Designing a nanobody against a head-tail joining protein

The target is a head-tail joining protein, or possibly one domain of it. The site takes in strand residues and neighbouring loops, some rich in proline. All structures and binding effects here are computed, and however plausible, none has been measured.

Target sequence: MTTEERLLEELTIDDFRNRLTILYPKAAIDSRGNEIISYREGPIVWAYVEVHATGMSTSNSESHITRKILLVFRYRTDLSPETHFRVNGEIYVPISPPTDACGRHKYTYVECVEEVKNL

Starting nanobody sequence: DVQLVESGGGLVQAGGSLRVSCAASGRGASSRNMGWFRQAPGKEREFVAAINSSGGNTYYADSVKGRFTISRDSAKNTVYLQMNSLKPEDTAVYYCAAPYVYSRILYSDPEIYYYWGQGTQVTVSS

The predicted pose of the binder on its target:
Amino acid sequence: MTTEERLLEELTIDDFRNRLTILYPKAAIDSRGNEIISYREGPIVWAYVEVHATGMSTSNSESHITRKILLVFRYRTDLSPETHFRVNGEIYVPISPPTDACGRHKYTYVECVEEVKNL
Amino acid sequence: DVQLVESGGGLVQAGGSLRVSCAASGRGASSRNMGWFRQAPGKEREFVAAINSSGGNTYYADSVKGRFTISRDSAKNTVYLQMNSLKPEDTAVYYCAAPYVYSRILYSDPEIYYYWGQGTQVTVSS
Repeated sequence: MTTEERLLEELTIDDFRNRLTILYPKAAIDSRGNEIISYREGPIVWAYVEVHATGMSTSNSESHITRKILLVFRYRTDLSPETHFRVNGEIYVPISPPTDACGRHKYTYVECVEEVKNL
Repeated sequence: DVQLVESGGGLVQAGGSLRVSCAASGRGASSRNMGWFRQAPGKEREFVAAINSSGGNTYYADSVKGRFTISRDSAKNTVYLQMNSLKPEDTAVYYCAAPYVYSRILYSDPEIYYYWGQGTQVTVSS
């Protein structure tokens, strides 16, 4: 059974327990000339979250524990290629395109990785 | 979508230098972070270096830090890896890669990268 088939067969309304905020990123420059991301908040939807991996990742000379997740929510056509997501206070970045599960127009799913903020 | 083509690989003596290039094209190529990875025969693909879209931030694997320099020319949509003080252990196919979307983080995990080039062979003789 493929991941898409499993999502369509096994998920019920009770599984969509997480508030997911759709974020529209845009590049910006801080006062020192450094590239930063700002976000425009989009709609909030209910989502199913599935943890696929927890591992170590290295970024900006620091090692970090990072989470890879699968996000699932009701089918949408308004996602842009640059869409990010906030779930449970953490920002998640797509690692591949958001996808309509089996083309059924029921669920959109997307694999994401946690973005560790450098503040 | 983004297309990546590496070039500049070859045979070089230990202690020598070589520069490899990655030409990027397609929608959004200039706005993406870029990474270099390498794979020696029988080994896992390994992170080498990454650079953000502006070129202001870089990150290096410990094994190449101080010897390799990643840079980019946004006018040409090209990323470079200058490899100095080459060792036989640096022998590998070198791949450039880019994530699916813009991100502030320079990831070292190859699974985070979506777009990949075909690779260019670098061979360091002793």

Numbering runs sequentially along each chain. Changes are always in the binder, and lie in CDR3 unless noted. Each mutant is made from, and compared with, the best design so far, called the incumbent.

Binder Y107 touches target V113 and hydrogen-bonds to the target's E114 backbone, while binder I112 rests on target I95 and V113. Does Y107H/I112V disrupt association? No, association is predicted to be promoted, and this mutant becomes the incumbent. H107 gives up the hydrogen bond but meets target S57 as well as V113, and V112 keeps the isoleucine's partners. Binder R104 also gains a hydrogen bond to target N118. Smaller side chains may let the loop settle better, though neither change can be credited alone.

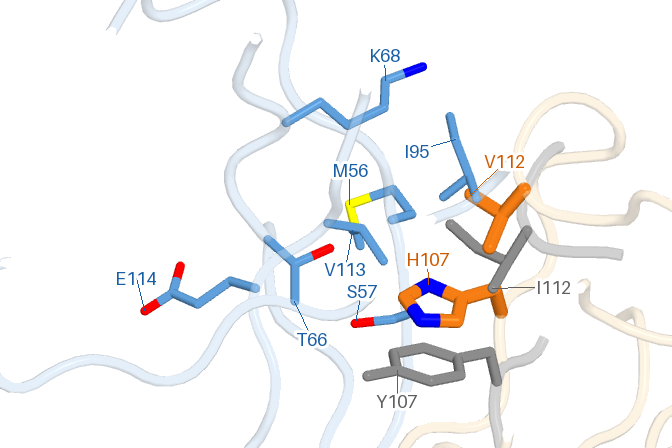
Y107H/I112V near target S57, I95, V113 and E114, with old side chains gray, new ones orange and target residues blue. In every panel, a dashed line is a polar contact in that particular model; the text counts only contacts that most of the models share.

Binder Y100 lies across target P94, I95, S96 and P97, and binder Y114 against the last two. Is Y100L/Y114F a weaker or stronger partner? Far weaker, the model suggests, with no reliable placement on the target. Aromatic rings stack well on prolines, so losing the ring at 100 is a plausible cause.

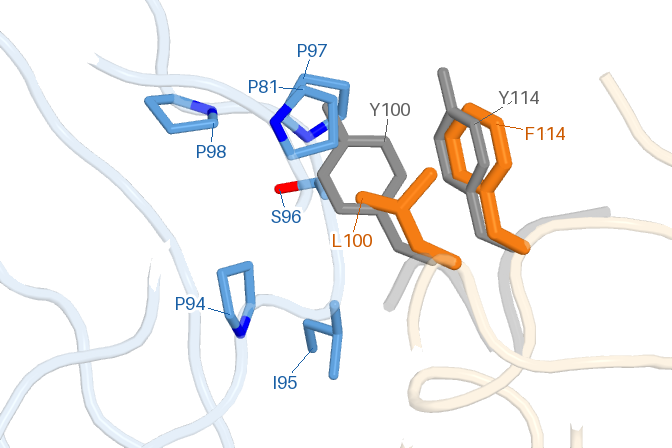
Y100L/Y114F beside target P94, I95, S96 and P97.

Binder R104 contacts target E115, V116 and N118, and binder L106 lies against target T58, their backbones hydrogen-bonded. Is binding preserved, improved or reduced following R104E/L106A? Greatly reduced, by prediction. The binder shifts, E104 only grazes target E115 and V116, and A106 meets target T66 instead of T58. Repulsion between the glutamates and loss of the leucine's bulk may both contribute.

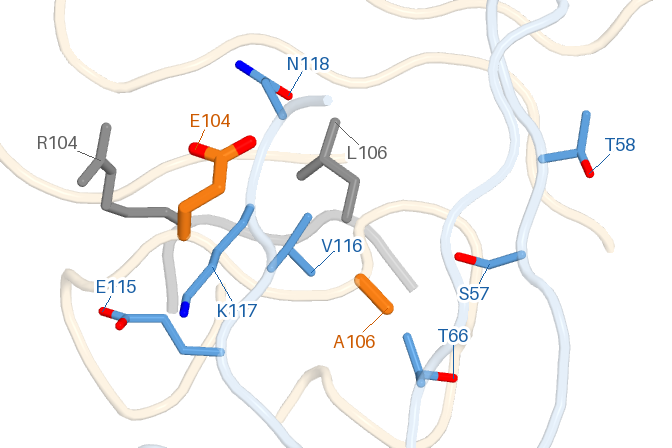
R104E/L106A with target T58, T66, E115 and V116.

Binder Y100 covers the target's P94 to P97 stretch. Does Y100M disrupt association? Yes, severely in the model, which finds no dependable binding position. Methionine is hydrophobic but flexible, so this patch probably needs a flat ring more than it needs greasiness.

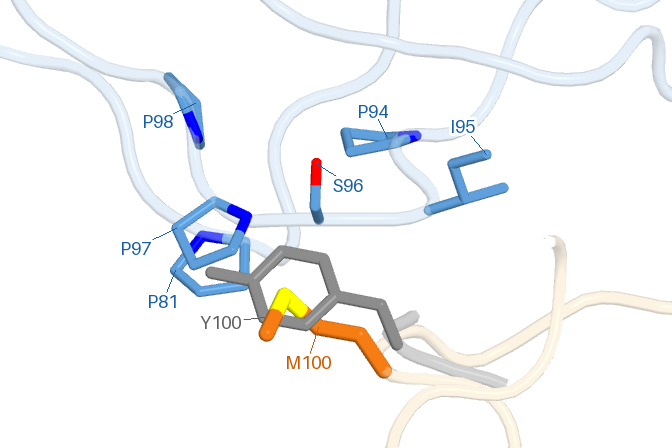
Y100M against target P94 to P97.

Binder P99 has no lasting target contact, while binder H107 touches target S57 and V113. Is P99G/H107Y a weaker or stronger partner? Much weaker, it is predicted, and its position is uncertain. Since the starting design docks with Y107, suspicion falls on the glycine, which may loosen the loop just before binder Y100.

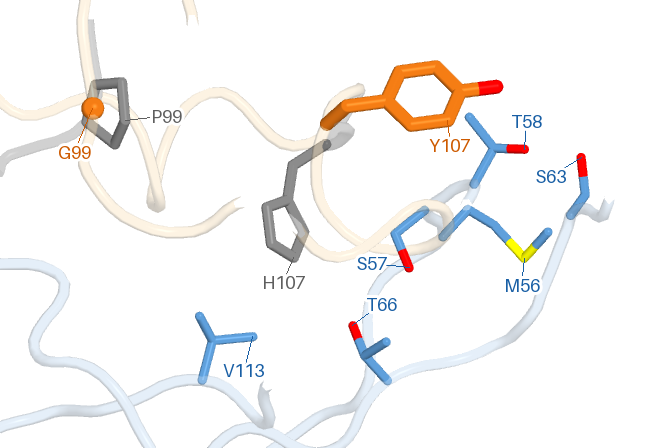
P99G/H107Y laid onto the earlier design's pose, near target S57 and V113.

Is binding preserved, improved or reduced following Y100A, which removes the ring lying on target P94 to P97? Computed binding is sharply reduced, and no convincing complex emerges. A methyl group presumably leaves the prolines uncovered.

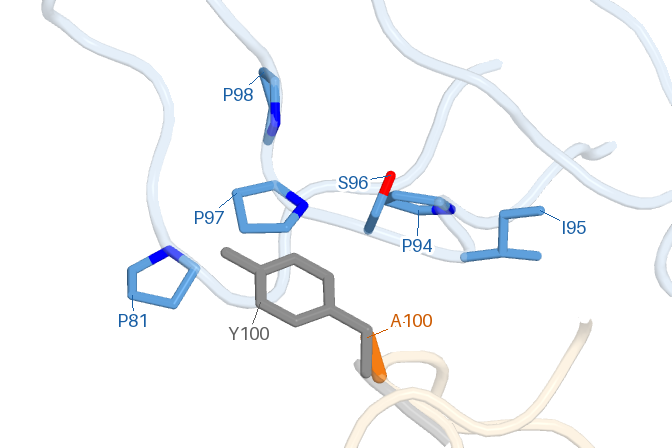
Y100A laid onto the earlier design's pose, beside target P94 to P97.

Next to binder Y100 and its proline patch, V101 touches target E82, V93 and P94. Does Y100K/V101I disrupt association? Yes, the predicted disruption is severe, leaving no trustworthy arrangement. Losing the ring could account for it, so little is learned about isoleucine at 101.

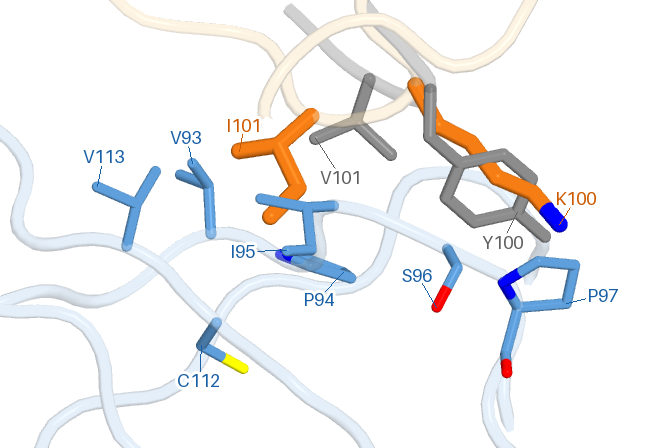
Y100K/V101I laid onto the earlier design's pose, near target V93 to P97.

Binder I105 sits against target S57, E115 and V116. Is I105W a weaker or stronger partner? Weaker, the prediction says. The tryptophan additionally reaches target T58, S59 and H64, but binder Y59 loses target S57 and binder R104 loses its hydrogen bond to target N118. The bulky ring may gain its contacts at its neighbours' expense.

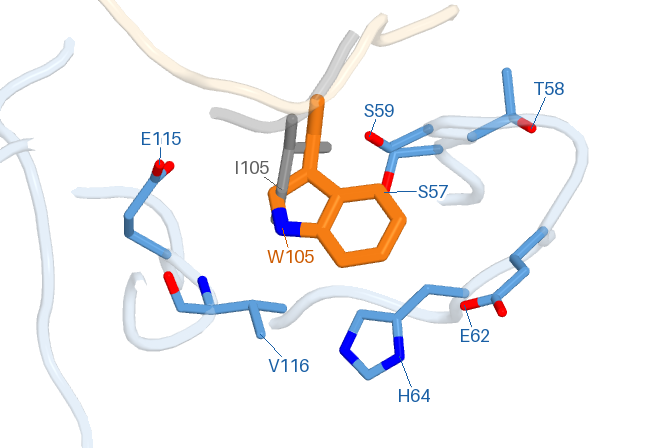
I105W among target S57, T58, S59, H64, E115 and V116.

Binder Y59, in CDR2, touches target S57 and T58, and binder S103 hydrogen-bonds to target E115. Is binding preserved, improved or reduced following Y59W/S103L? Improved, as modelled, and this is the new incumbent. W59 extends to target M56, L103 finds target V93, and binder Y100 and V101 reach target P81. The added hydrophobic contact seems to outweigh the lost polar bonds, including the salt bridge from binder R32 in CDR1 to target E82. Either change could be responsible.

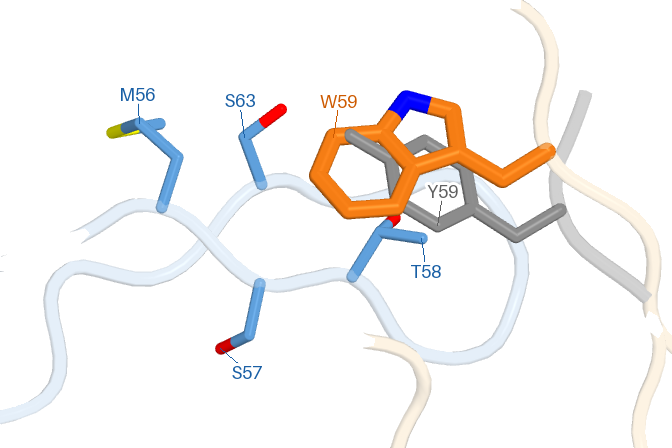
Y59W beside target M56, S57 and T58.

Binder R104 now forms a salt bridge with target E115 and touches target L119, while binder L106 still pairs with target T58. Does R104F/L106K disrupt association? Yes, heavily, according to the model, which cannot place the binder with confidence. Removing the salt bridge and putting a charge where leucine fits could each do harm.

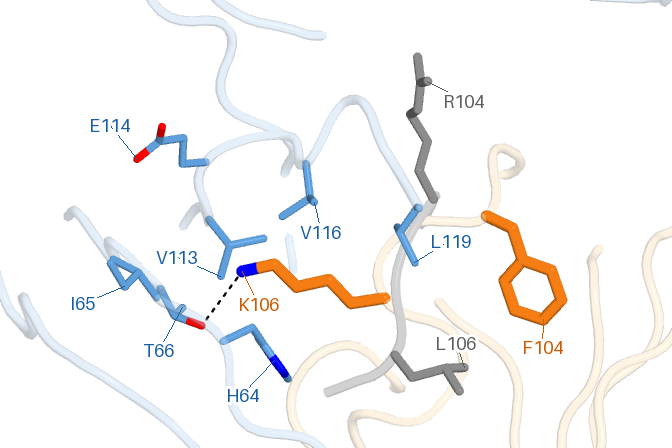
R104F/L106K near target T66, V116 and L119.

Binder I105 now contacts target S57, S59, V116 and L119. Is I105Q a weaker or stronger partner? Stronger, by prediction, so it takes over as incumbent. Q105 lies against target S57, E115 and V116 and hydrogen-bonds to the target's E114 backbone, while binder L103 and V112 gain contact with target V113. A slender amide likely suits this partly polar spot because it offers a bond that isoleucine cannot.

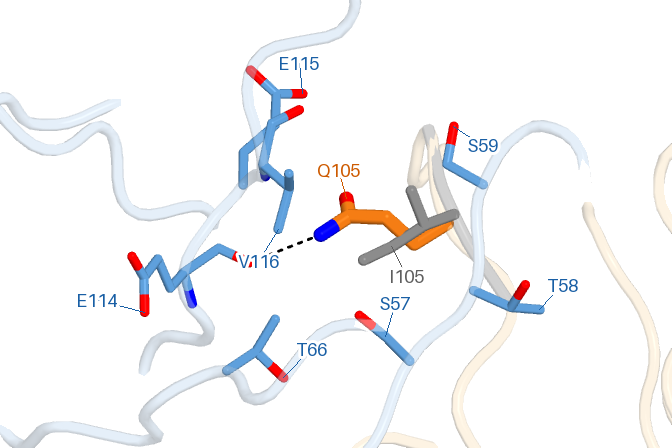
I105Q with target S57, E114, E115 and V116.

Binder V101 touches target P81, and binder L106 lies along target T58. Is binding preserved, improved or reduced following V101W/L106N? The predicted reduction is large, and no credible docking remains. Tryptophan may be too big for its place, or asparagine a poor substitute for leucine's nonpolar surface.

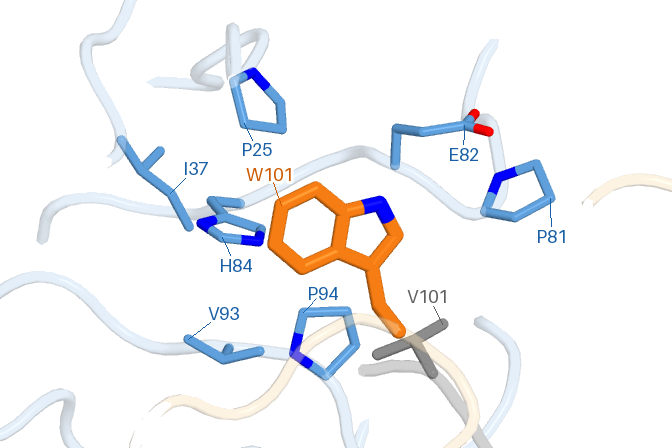
V101W near target P81, E82, V93 and P94.

Binder Y114 leans on target S96 and P97. Does Y114Q disrupt association? Yes, modelled association weakens. Q114 merely brushes target I95 to P97, and binder Q105 loses its hydrogen bond to target E114. A ring here probably both covers the proline and steadies the rest of CDR3.

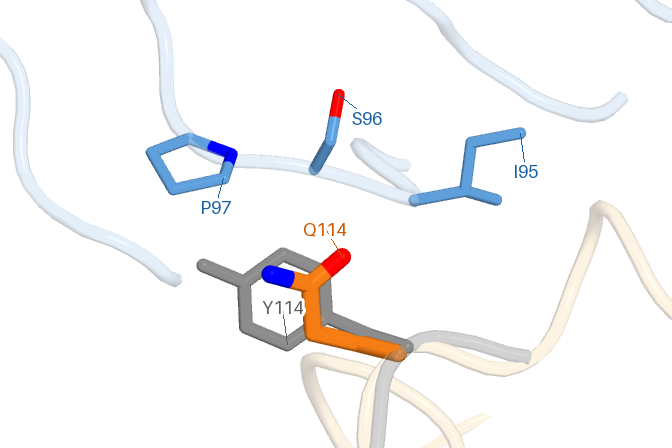
Y114Q beside target I95, S96 and P97.

Binder N57, in CDR2, only skims target N60, while binder D109 forms a salt bridge with target K68. Is N57L/D109S a weaker or stronger partner? Apparently neither: predicted binding is about level, and the incumbent stays. Binder L57 meets target T58 and S59, but S109 makes no steady contact and binder E111 also loses its bridge to target K68. Gains may offset losses, or the bridges may contribute little.

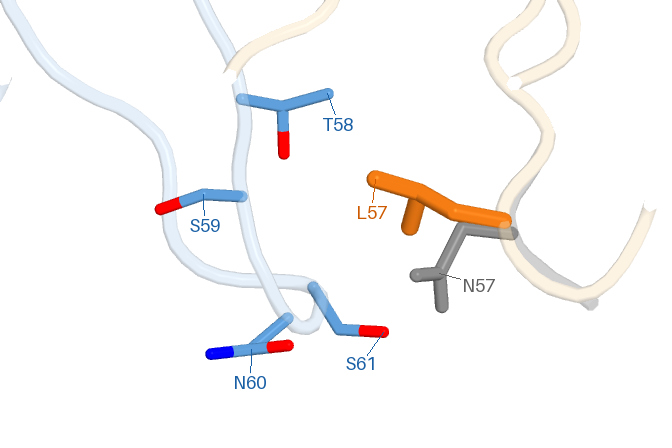
N57L near target T58, S59 and N60.

Binder Y100 now spans target P81 as well as P94 to P97. Is binding preserved, improved or reduced following Y100F? Preserved, in the model, and the incumbent is kept. Phenylalanine touches the same residues, suggesting that the ring matters and the hydroxyl is dispensable.

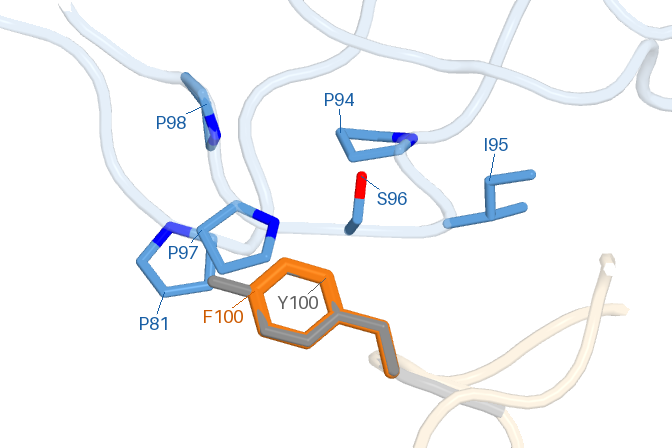
Y100F against target P81 and P94 to P97.

Binder Y100 covers that same patch, and binder L106 adjoins target T58. Does Y100R/L106M disrupt association? Yes, a large loss is predicted. M106 retains the leucine's contacts, but R100 reaches only target P81, and binder Y114 loses target S96. The missing aromatic ring is again the likelier cause.

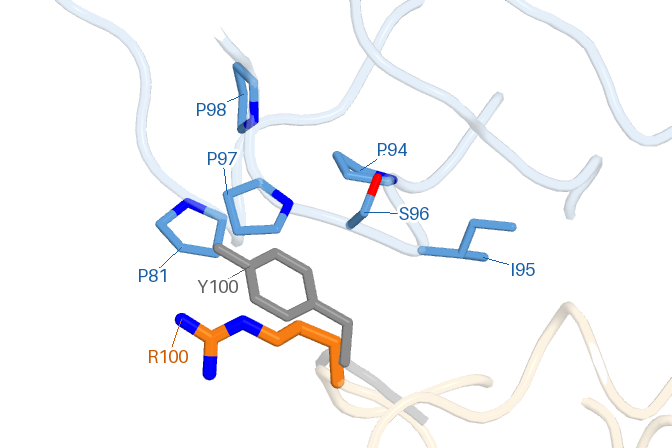
Y100R near target P81 and P94 to P97.

Binder W59, in CDR2, covers target M56, S57 and T58, while binder Q105 touches target S57, E115 and V116 and bonds to the E114 backbone. Is W59T/Q105K a weaker or stronger partner? Weaker, it appears from the model. Binder T59 hydrogen-bonds to target T58 but leaves M56 and S57, and K105 trades the bond to target E114 for bonds to E115. Binder L106 and V112 also lose side-chain contacts, so the new polar bonds may not repay the lost packing.

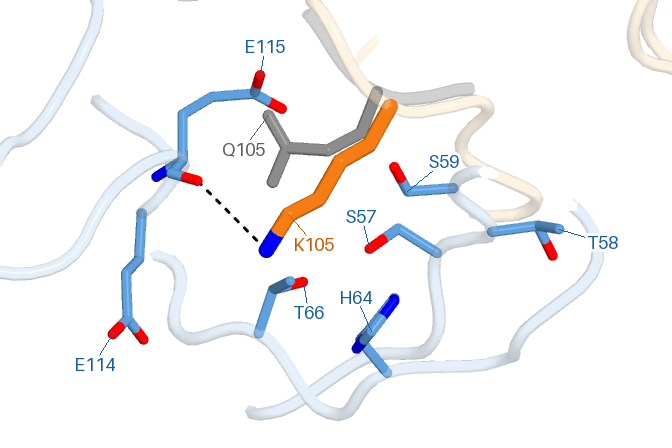
Q105K among target S57, T66, E114 and E115.

The best design overall carries Y59W/S103L/I105Q/Y107H/I112V. It is predicted to bind far better than the start, with a confidently modelled interface.

Final sequence: DVQLVESGGGLVQAGGSLRVSCAASGRGASSRNMGWFRQAPGKEREFVAAINSSGGNTWYADSVKGRFTISRDSAKNTVYLQMNSLKPEDTAVYYCAAPYVYLRQLHSDPEVYYYWGQGTQVTVSS

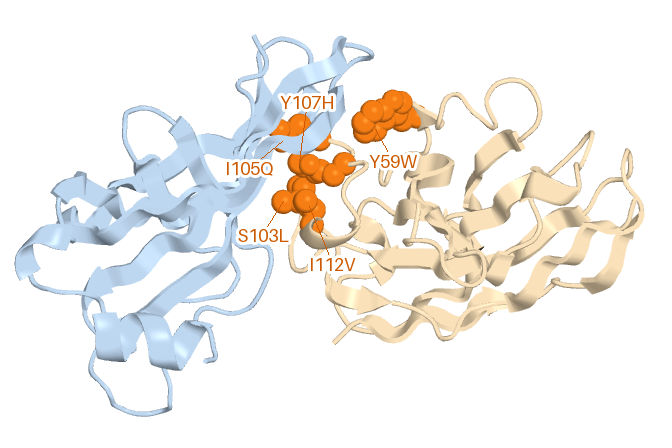
The final complex, with the target pale blue, the binder pale orange and side chains that differ from the start as orange spheres.

The predictions favor, above all, an aromatic ring at binder 100, tyrosine or phenylalanine, over the target's P81 and P94 to P97, supported by tyrosine at binder 114. At binder 105 they favor glutamine, which bonds to the target's E114 backbone. They also favor two pairs, each tested only together: W59 on target M56 to T58 with L103 on target V93 and V113, and the compact H107 and V112 around target V113. Binder L106 and S108 pair their backbones with target T58 and M56, while the salt bridges from binder D109 and E111 to target K68 look more negotiable.

The predictions argue against non-aromatic residues at binder 100, tryptophan at 105 and glutamine at 114. Binder P99, V101, R104 and L106 also seem worth keeping, though the evidence comes only from paired changes.